Target, human FERM and PDZ domain-containing protein 2 (FRMPD2): RDLCVVLLNGQHLEVKCDVESTVGAVFNAVTSFANLEELTYFGLAYMKSKEFFFLDSETRLCKIAPEGWREQPQKTSMNTFTLFLRIKFFVSHYGLLQHSLTRHQFYLQLRKDILEERLYCNEEILLQLGVLALQAEFGNYPKEQVESKPYFHVEDYIPASLIERMTALRVQVEVSEMHRLSSALWGEDAELKFLRVTQQLPEYGVLVHQVFSEKRRPEEEMALGICAKGVIVYEVKNNSRIAMLRFQWRETGKISTYQKKFTITSSVTGKKHTFVTDSAKTSKYLLDLCSAQHGFNAQMG

Starting nanobody, numbered sequentially along the chain: EVQLVESGGGLVQPGGSLTLSCAASGFTFSDYALAWYRQAPGKKRELVAGITSGGSTVYMDSVKGRFTISRDNAKNSVYLQMNSLRAEDTAVYYCAKEFGYDYLTEGYYFDYWGQGTLVTVSS

Folding the sequences together gives this model.
């Protein structure tokens, strides 16, 4: 049996496995191929509705595979089994990462999350991060370059929404000028500065999942941000999320699930905050993700 | 919706054995921890044994070595094998399903108890 694992560098890895293979077996094969040694931060995830859902290592592949995957290898596009190597646990400071290859993986994921607008920040920081990614790939501004002539594709460094607001020409000019004025920086040193900037963002290390309000309009879109520090409740409007409530773990008190419902009971106020998910499995997943992030936080403290 | 139906209780002599069963429906059984509780007349309900989705087990001290909890995910069932029964084991036994997690006590808590099954141990 074959499945595809997408690595953070964009490489697609074809992994051969038995029908009885576990997620853990695939994870070990993929991380060995990638020469990763600091494995505790990473997991395998599947994508659903633009969100990543992490899998437990003991989960059998047959339980999560698309229909028809168990059958003979005569494979078509409709039964392709794809998983993603992603970072599940984000350290508070990149200096806690012992290996340069691990820091490079954090850089790759954070860069991708910025470009795909899973991690938000203001326009000034987006431009700064774009220049740092340019410096990581190209180093100094090219001296033989004719001013204002493009030497990079803006969409590789700046999110589409910012390009739409500023125009591609203005983005190209501003990023080029910032690059030209930047001090010499390239490779890993530029990546480390990228990490330093992103780890200070309010949503750094926050795993965001769509939920819905139970109250006024069940279709009203909200989101839960789950991270090492606790849970953030967002209201979502016009593809923008606004933090409404924050719970550190000791303030959370209790989390419970029932069918599609996910409920936080505050230990401070006793109030219940209930959200609706798309399935009982999603509600249980969110509870388990909270427990995993809580456990990671205790290990860092 | 969520249903837990206990069976297998009865009258037994001290030192005897019983197997309790709990049939579950209305949820994805393999995703949740299950537990057995018991309540003797005039006493508070107490946790007897628990089993996580991954198969890890816990037991109250007084039943360790005598009781074994197990689960069969294919049959959506959880079992309590009770050996070397004593008079103090007399109680109504309840099956319970994981409801949530308590971050103050750092443990799962359970709900959705059925009607229970009576175990009577008498000479």
């Amino acid at each position: 049996r074959d499945l595809c694992v997408v690595l953070l560098n964009g490489q697609h890895l074809e992994v051969k496995c038995d029908v009885e293979s576990t997620v853990g077996a695939v994870f070990n094969a993929v991380t060995s191929f990638a020469n990763l040694e600091e494995l505790t931060y990473f997991g395998l995830a599947y994508m659903k509705s633009k969100e990543f859902f992490f899998l437990d290592s003991e989960t059998r592949l047959c339980k999560i595979a698309p229909e028809g995957w168990r059958e003979q290898p005569q494979k078509t596009s409709m039964n392709t089994f794809t998983l993603f190597l992603r970072i599940k646990f984000f350290v508070s400071h990149y200096g806690l990462l012992q290996h340069s290859l691990t820091r490079h993986q954090f850089y790759l994921q954070l860069r991708k999350d910025i470009l795909e607008e899973r991690l938000y920040c203001n326009e000034e920081i987006l431009l700064q991060l774009g220049v740092l990614a340019l410096q990581a790939e190209f180093g100094n501004y090219p001296k033989e370059q004719v001013e204002s002539k493009p030497y990079f594709h803006v969409e590789d460094y700046i999110p589409a929404s910012l390009i739409e607001r500023m125009t591609a020409l203005r983005v190209q000019v501003e990023v080029s000028e910032m690059h030209r004025l930047s001090s010499a920086l390239w490779g890993e040193d530029a990546e480390l500065k990228f990490l330093r900037v992103t780890q200070q963002l309010p949503e750094y290390g926050v795993l965001v999942h769509q939920v819905f309000s139970e109250k006024r309009r069940p279709e009203e879109e909200m989101a839960l941000g789950i991270c090492a520090k606790g849970v953030i409740v967002y209201e979502v409007k016009n593809n923008s999320r606004i933090a409404m409530l924050r719970f550190q773990w000791r303030e959370t008190g209790k989390i419970s699930t029932y069918q599609k419902k996910f409920t936080i009971t505050s230990s401070v106020t006793g109030k219940k905050h209930t959200f609706v998910t798309d399935s009982a499995k999603t509600s249980k997943y969110l509870l388990d993700l909270c427990s995993a992030q809580h456990g990671f936080n205790a290990q860092m403290g | 919706e969520v249903q837990l139906v206990e069976s297998g209780g009865g009258l037994v002599q001290p030192g005897g054995s019983l197997t309790l069963s709990c049939a579950a429906s209305g949820f994805t059984f393999s995703d949740y921890a299950l537990a057995w509780y018991r309540q003797a007349p005039g006493k508070k309900r107490e946790l007897v044994a628990g089993i996580t989705s991954g198969g890890s087990t816990v037991y109250m001290d007084s039943v360790k070595g005598r009781f074994t909890i197990s689960r069969d995910n294919a049959k959506n069932s959880v079992y309590l094998q009770m050996n070397s029964l004593r008079a103090e084991d007399t109680a109504v036994y309840y099956c319970a399903k994981e409801f949530g997690y308590d971050y103050l006590t750092e443990g799962y808590y359970f709900d959705y108890w059925g009607q229970g099954t009576l175990v009577t141990v008498s000479s």

Nothing here is assayed; all structures and effects on binding are computed predictions.

## Design 1: Tyr101Ile, Asp102Trp, Tyr103Phe

Three CDR3 residues change. Binder Tyr101 and Tyr103 make backbone hydrogen bonds with target Ile255 and Gly253, respectively, and binder Asp102 rests against target Lys254. Tyr103 also fills a patch formed by target Trp249, Thr252, Gly253, Ile255 and His294.

In the prediction, this variant seems to bind far less strongly than the starting nanobody, which remains the template. No reliable pose emerges, so contacts cannot explain the loss.

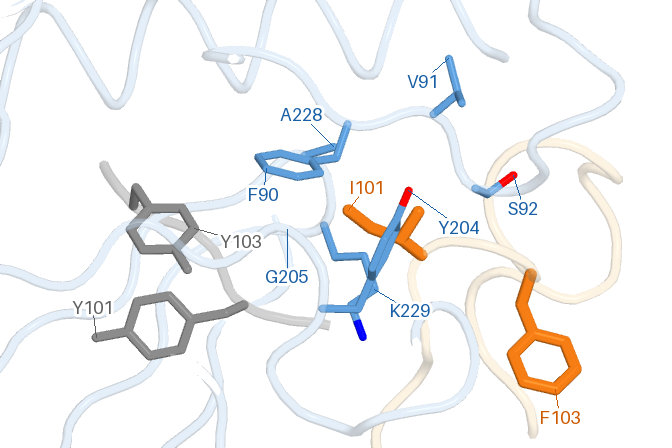
Tyr101Ile and Tyr103Phe are overlaid near target Phe90, Tyr204 and Lys229, with old side chains gray, new ones orange and target residues blue. These views use one predicted model apiece and draw its polar contacts as dashes; the description keeps to bonds found in a majority of the models.

## Design 2: Tyr103Ile, Glu106Gly, Gly107Glu

Binder Tyr103 occupies the target's Trp249 patch, binder Glu106 grazes target His294, and binder Gly107 has no lasting contact.

The predicted binding call is an improvement, and this design becomes the template. Ile103 keeps the backbone bond and all of the patch except target Ile255. Binder Tyr101 gains packing and a hydrogen bond with target His294, and binder Tyr108 now meets target Leu287. A smaller hydrophobic side chain and a relocated glycine may let the loop settle closer, though no single mutation can be credited.

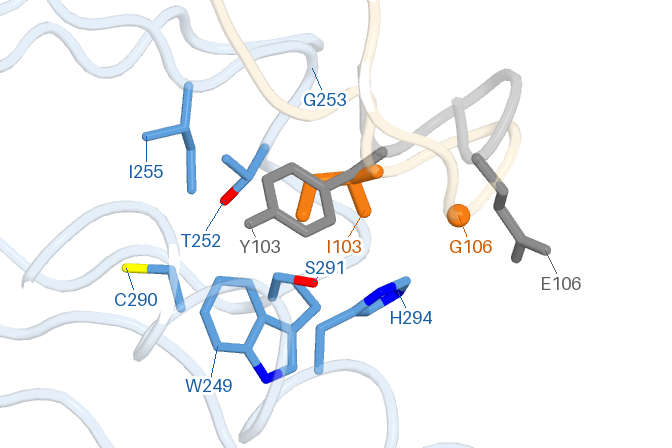
Tyr103Ile and Glu106Gly appear with target Trp249, Ile255 and His294.

## Design 3: Ile103Ser, Leu104Met, Glu107Thr

Binder Ile103 sits on the target's Trp249 patch, its neighbor Leu104 brushes target Gly253, and binder Glu107 has no stable partner.

As a result of these mutations, predicted affinity is neither clearly gained nor lost, and the template stays. The pose changes, however: Ser103 hydrogen-bonds to the backbone of target Thr257, and Met104 lies against target Gln259. These contacts may compensate for those given up.

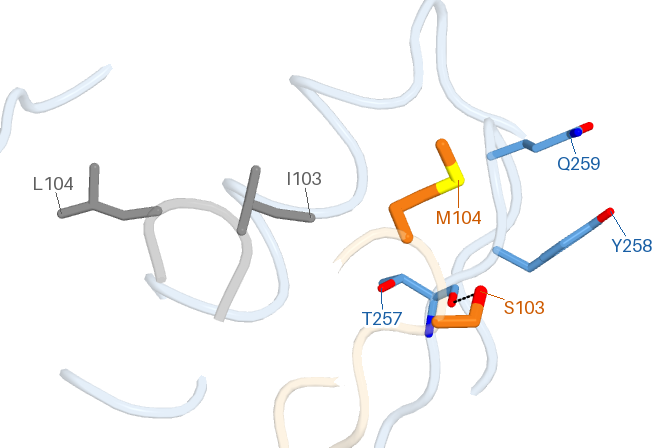
Ile103Ser and Leu104Met are shown with the template overlaid, beside target Thr257, Tyr258 and Gln259.

## Design 4: Tyr32Trp, Ile103Ser, Glu107Thr

Binder Tyr32, in CDR1, leans on target Lys284. In CDR3, Ile103 covers the target's Trp249 patch, while Glu107 is unengaged.

If these mutations are introduced, the computed verdict is severe impairment, and none is kept. The model cannot place the binder with confidence, leaving the cause unresolved.

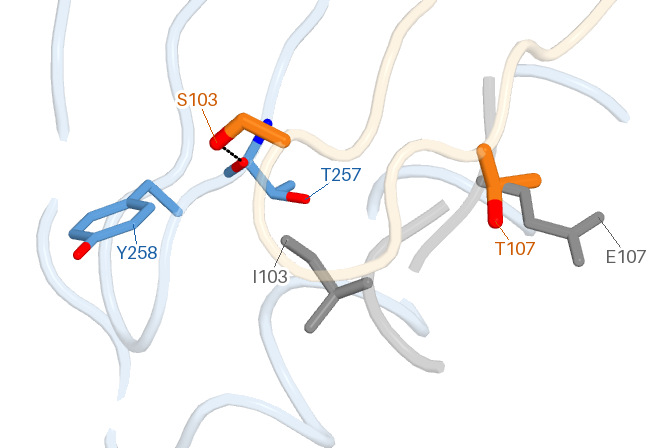
Ile103Ser and Glu107Thr are shown with the template overlaid, near target Thr257 and Tyr258.

## Design 5: Lys97Arg, Ile103Ser

Binder Lys97, at the base of CDR3, has no persistent target contact. Binder Ile103 holds the target's Trp249 patch.

This variant appears in the model to bind less strongly than the template and is dropped. In an altered pose, Arg97 hydrogen-bonds to the backbone of target Gly253, while Ser103 bonds to target Thr257 and touches Tyr258. These mostly polar contacts may not repay the lost isoleucine packing.

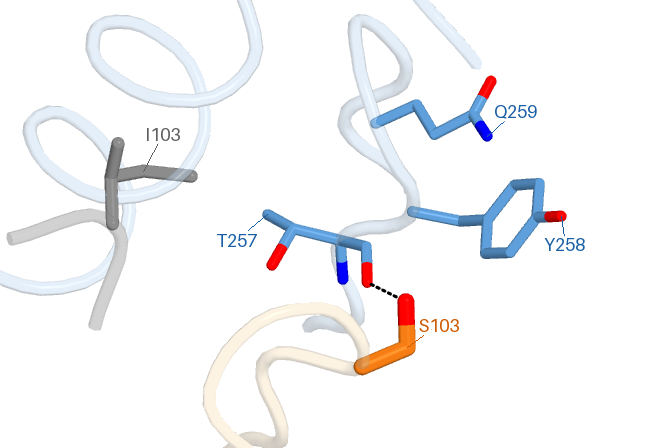
Ile103Ser is shown with the template overlaid, beside target Thr257, Tyr258 and Gln259.

## Design 6: Gly100Ala, Ile103Ser, Glu107Thr

Binder Gly100 skims target Ile255, Ser256 and Leu287. It changes along with the binder's patch-filling Ile103 and unengaged Glu107.

The computed call is greatly weakened binding, so the template stands. There is no dependable pose to interpret, and crowding by the added methyl group is only a guess.

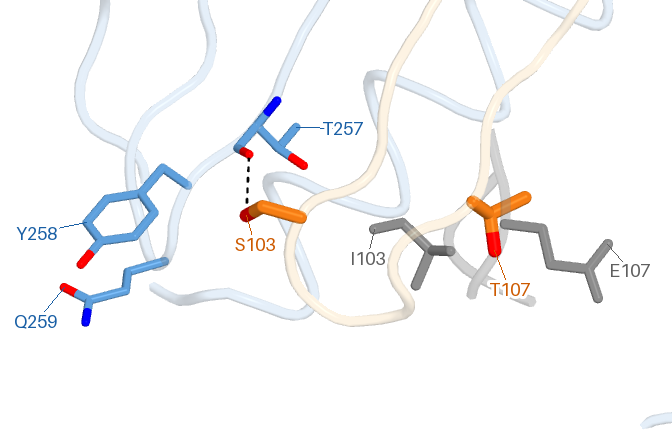
Ile103Ser and Glu107Thr appear with the template overlaid, alongside target Thr257, Tyr258 and Gln259.

## Design 7: Phe99Thr

Binder Phe99, in CDR3, lies against target Ser256 and pairs its backbone with target Thr257.

As a result of Phe99Thr, predicted affinity is gained, and this design becomes the template. Thr99 retains the backbone bond but loses the packing, so the contacts alone do not explain the gain. Threonine favors extended backbones, which may help the loop pair with this target strand.

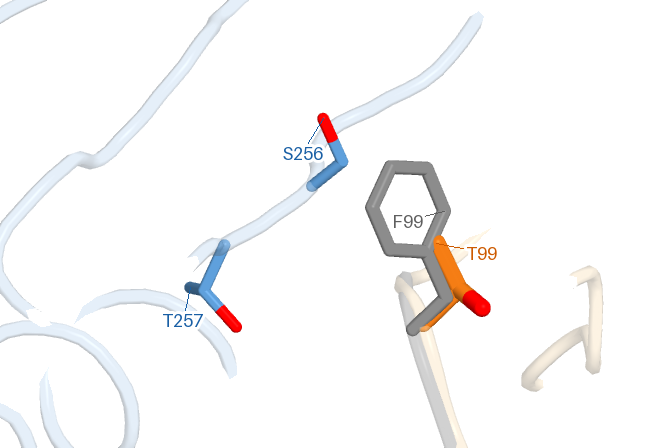
Phe99Thr is shown beside target Ser256 and Thr257.

## Design 8: Thr99Phe, Ile103Ser, Glu107Thr

Binder Thr99 pairs with target Thr257, binder Ile103 occupies the target's Trp249 patch, and binder Glu107 lacks a steady contact.

With these mutations, the predicted verdict is heavy impairment, and the template is retained. The binder shifts so that Phe99 meets target Trp249, Ile255, Cys290, Ser291 and His294, while Ser103 bonds to target Thr257. The ring seems to claim the hydrophobic site that isoleucine vacates, at the cost of the original strand pairing.

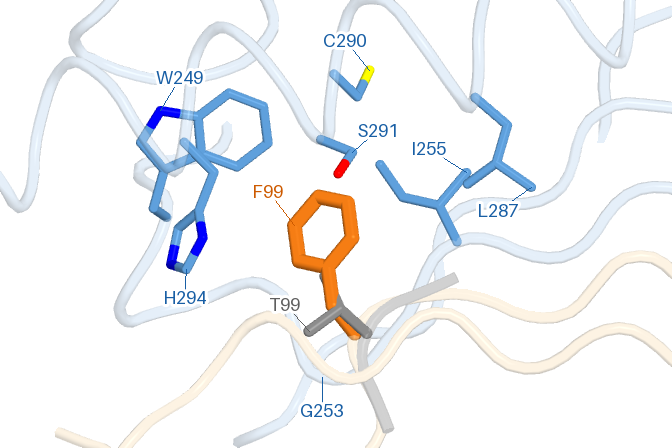
Thr99Phe is shown with the template overlaid, among target Trp249, Ile255 and His294.

## Design 9: Thr99Phe, Ile103Ser, Leu104Ile

Binder Thr99 and Ile103, at target Thr257 and the Trp249 patch, now change together with binder Leu104, which grazes target Gly253.

This variant is expected to bind far less strongly than the template and is set aside. Phe99 again takes the patch, Ser103 moves to target Thr257, and Ile104 only brushes target Gln259. The rearranged pairing is again a plausible cause.

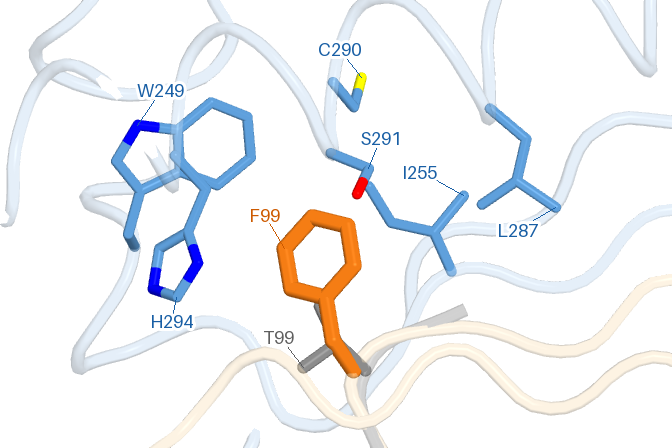
Thr99Phe appears with the template overlaid, near target Trp249, Cys290 and Ser291.

## Design 10: Thr99Phe, Ile103Ser, Leu104Trp

Binder Leu104, lightly touching target Gly253, becomes tryptophan. The binder's strand-pairing Thr99 and patch-filling Ile103 change as before.

The modelled binding call is much weaker than the template, which stays. Phe99 and Ser103 repeat their shifted contacts, and Trp104 rests on target Tyr258. That aromatic contact apparently cannot rescue the arrangement.

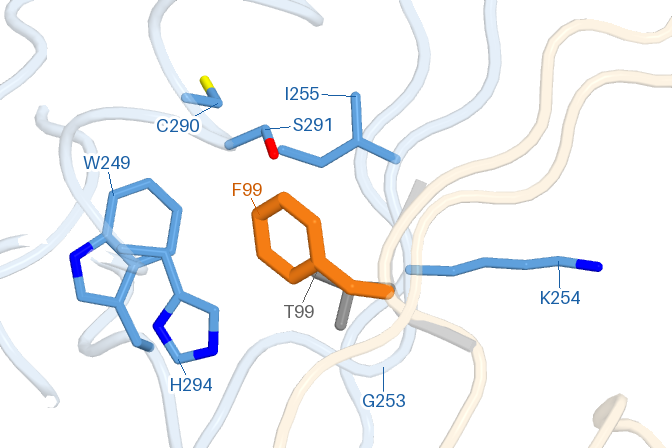
Thr99Phe is drawn with the template overlaid, beside target Trp249, Lys254 and His294.

## Design 11: Ala33Arg, Gly50Ala, Leu104Glu

Binder Ala33 in CDR1 and Gly50 in CDR2 make no consistent target contact. Binder Leu104 just reaches target Gly253.

These mutations bring a gain in predicted affinity, and all three enter the template. Arg33 forms a salt bridge with Asp288 on a target helix, although it also approaches the positive target Lys284. Ala50 stays unengaged, and Glu104 only grazes target Gly253. The bridge is the likeliest contributor, perhaps also easing repulsion between binder Glu98 and target Asp288, but Ala33Arg is not tested alone.

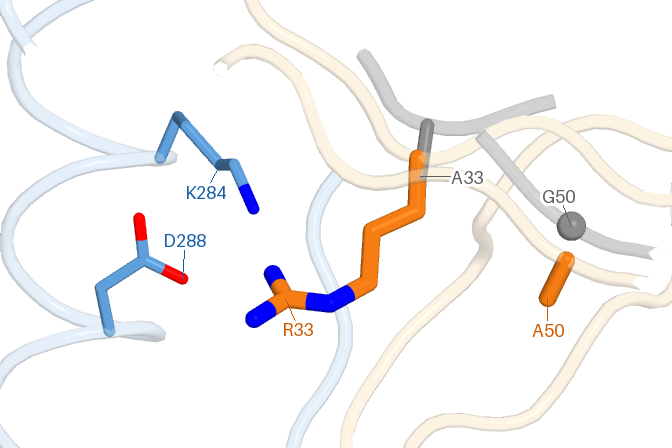
Ala33Arg and Gly50Ala are shown with target Lys284 and Asp288.

## Design 12: Ile103Val

Binder Ile103 contacts target Trp249, Thr252, Gly253 and His294, with a backbone bond to Gly253.

If valine is introduced, the computed verdict is essentially no change, and the template keeps isoleucine. Val103 preserves these contacts and adds target Ile255, while binder Glu104 settles against target Gly253. Either branched hydrophobic side chain seems to suit the patch.

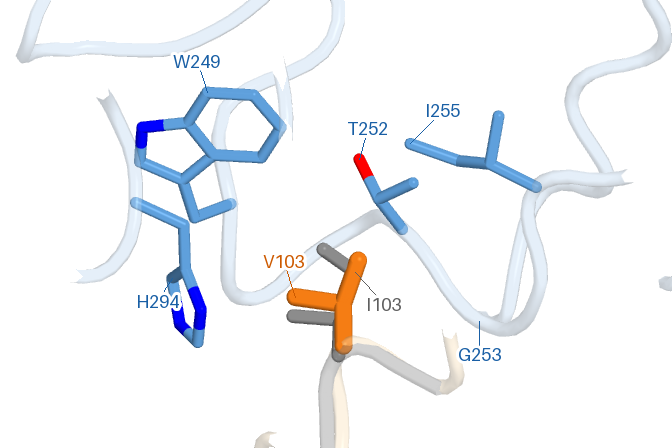
Ile103Val is shown among target Trp249, Ile255 and His294.

## Design 13: Thr99Val, Ile103Val

Binder Thr99 bonds through its backbone to target Thr257, and binder Ile103 fills the target's Trp249 patch.

The modelled variant seems to bind about as strongly as the template and is not adopted. Both valines keep their backbone bonds, and Val103 packs as in design 12. The salt bridge from binder Asp31 to target Lys281 disappears without evident net cost. Valine resembles threonine in shape, suggesting that the hydroxyl at position 99 is dispensable.

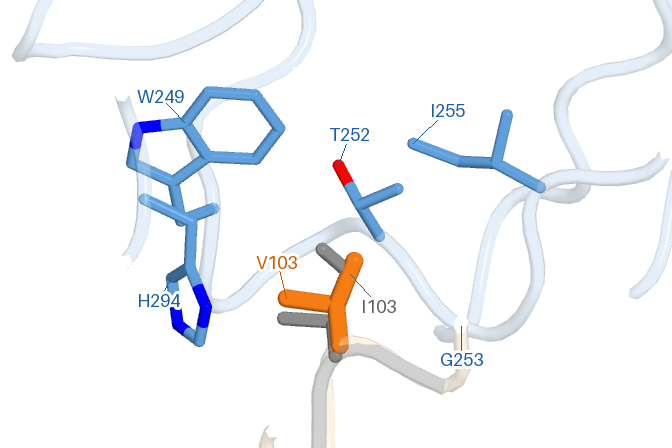
Ile103Val appears beside target Trp249, Thr252 and Gly253.

## Design 14: Lys97Thr, Glu107Thr

Neither Lys97 nor Glu107 of the binder touches the target steadily.

The predicted call is sharply weakened binding, and the template is unchanged. Neither threonine engages the target, but binder Glu98 loses its packing and salt bridge with target Lys284, along with its proximity to Asp288. New contacts, including binder Ser30 with target Lys63, apparently do not compensate. Lys97 may help position its neighbor Glu98, though the two mutations are not separated.

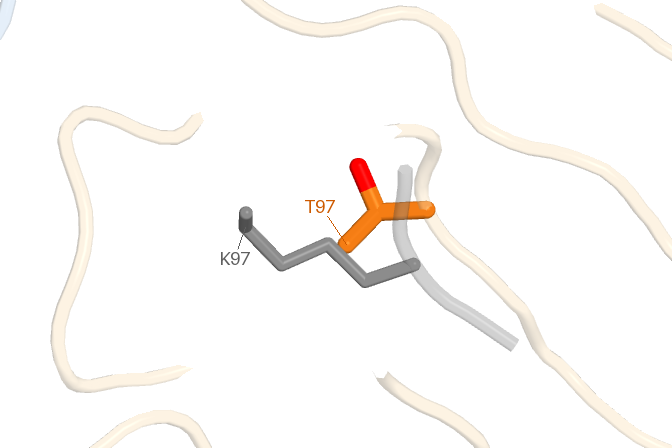
Lys97Thr is shown with no target residue close enough to draw.

## What the predictions favor

Design 11 is the overall best, predicted to bind far better than the start and with a confidently modelled interface. It carries Ala33Arg, Gly50Ala, Phe99Thr, Tyr103Ile, Leu104Glu, Glu106Gly and Gly107Glu.

Final sequence: EVQLVESGGGLVQPGGSLTLSCAASGFTFSDYRLAWYRQAPGKKRELVAAITSGGSTVYMDSVKGRFTISRDNAKNSVYLQMNSLRAEDTAVYYCAKETGYDIETGEYYFDYWGQGTLVTVSS

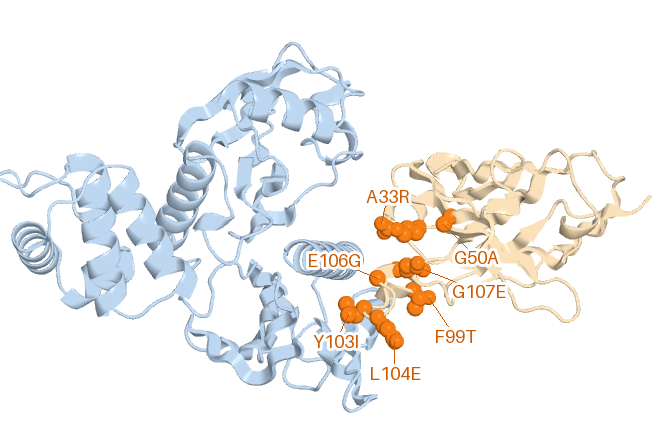
The final complex shows the target in pale blue and the binder in pale orange, with side chains that differ from the start as orange spheres.

The predictions favor a CDR3 running along the target strand, with binder positions 99, 101 and 103 making backbone bonds to target Thr257, Ile255 and Gly253. Position 99 suits a small branched residue, threonine or valine, and position 103 suits isoleucine or valine against target Trp249. Binder Tyr101 and Tyr108 add aromatic packing on target Leu287 and Ser291 and hydrogen-bond to target His294 and Asp288, respectively. Binder Asp102 and Tyr109 rest against target Lys254.

Along the target helix, the model favors complementary charges: binder Asp31, Glu98 and Arg33 pair with target Lys281, Lys284 and Asp288, though the first pair seems dispensable. In CDR2, Thr52, Gly54 and Ser56 hydrogen-bond to target Glu58.

The predictions argue against serine at 103, since every design carrying it shifts or loses its pose and none improves. Phenylalanine at 99 fares worse than threonine. Replacing binder Lys97 or rewriting positions 101 to 103 together also looks risky, although that evidence comes only from combined mutations.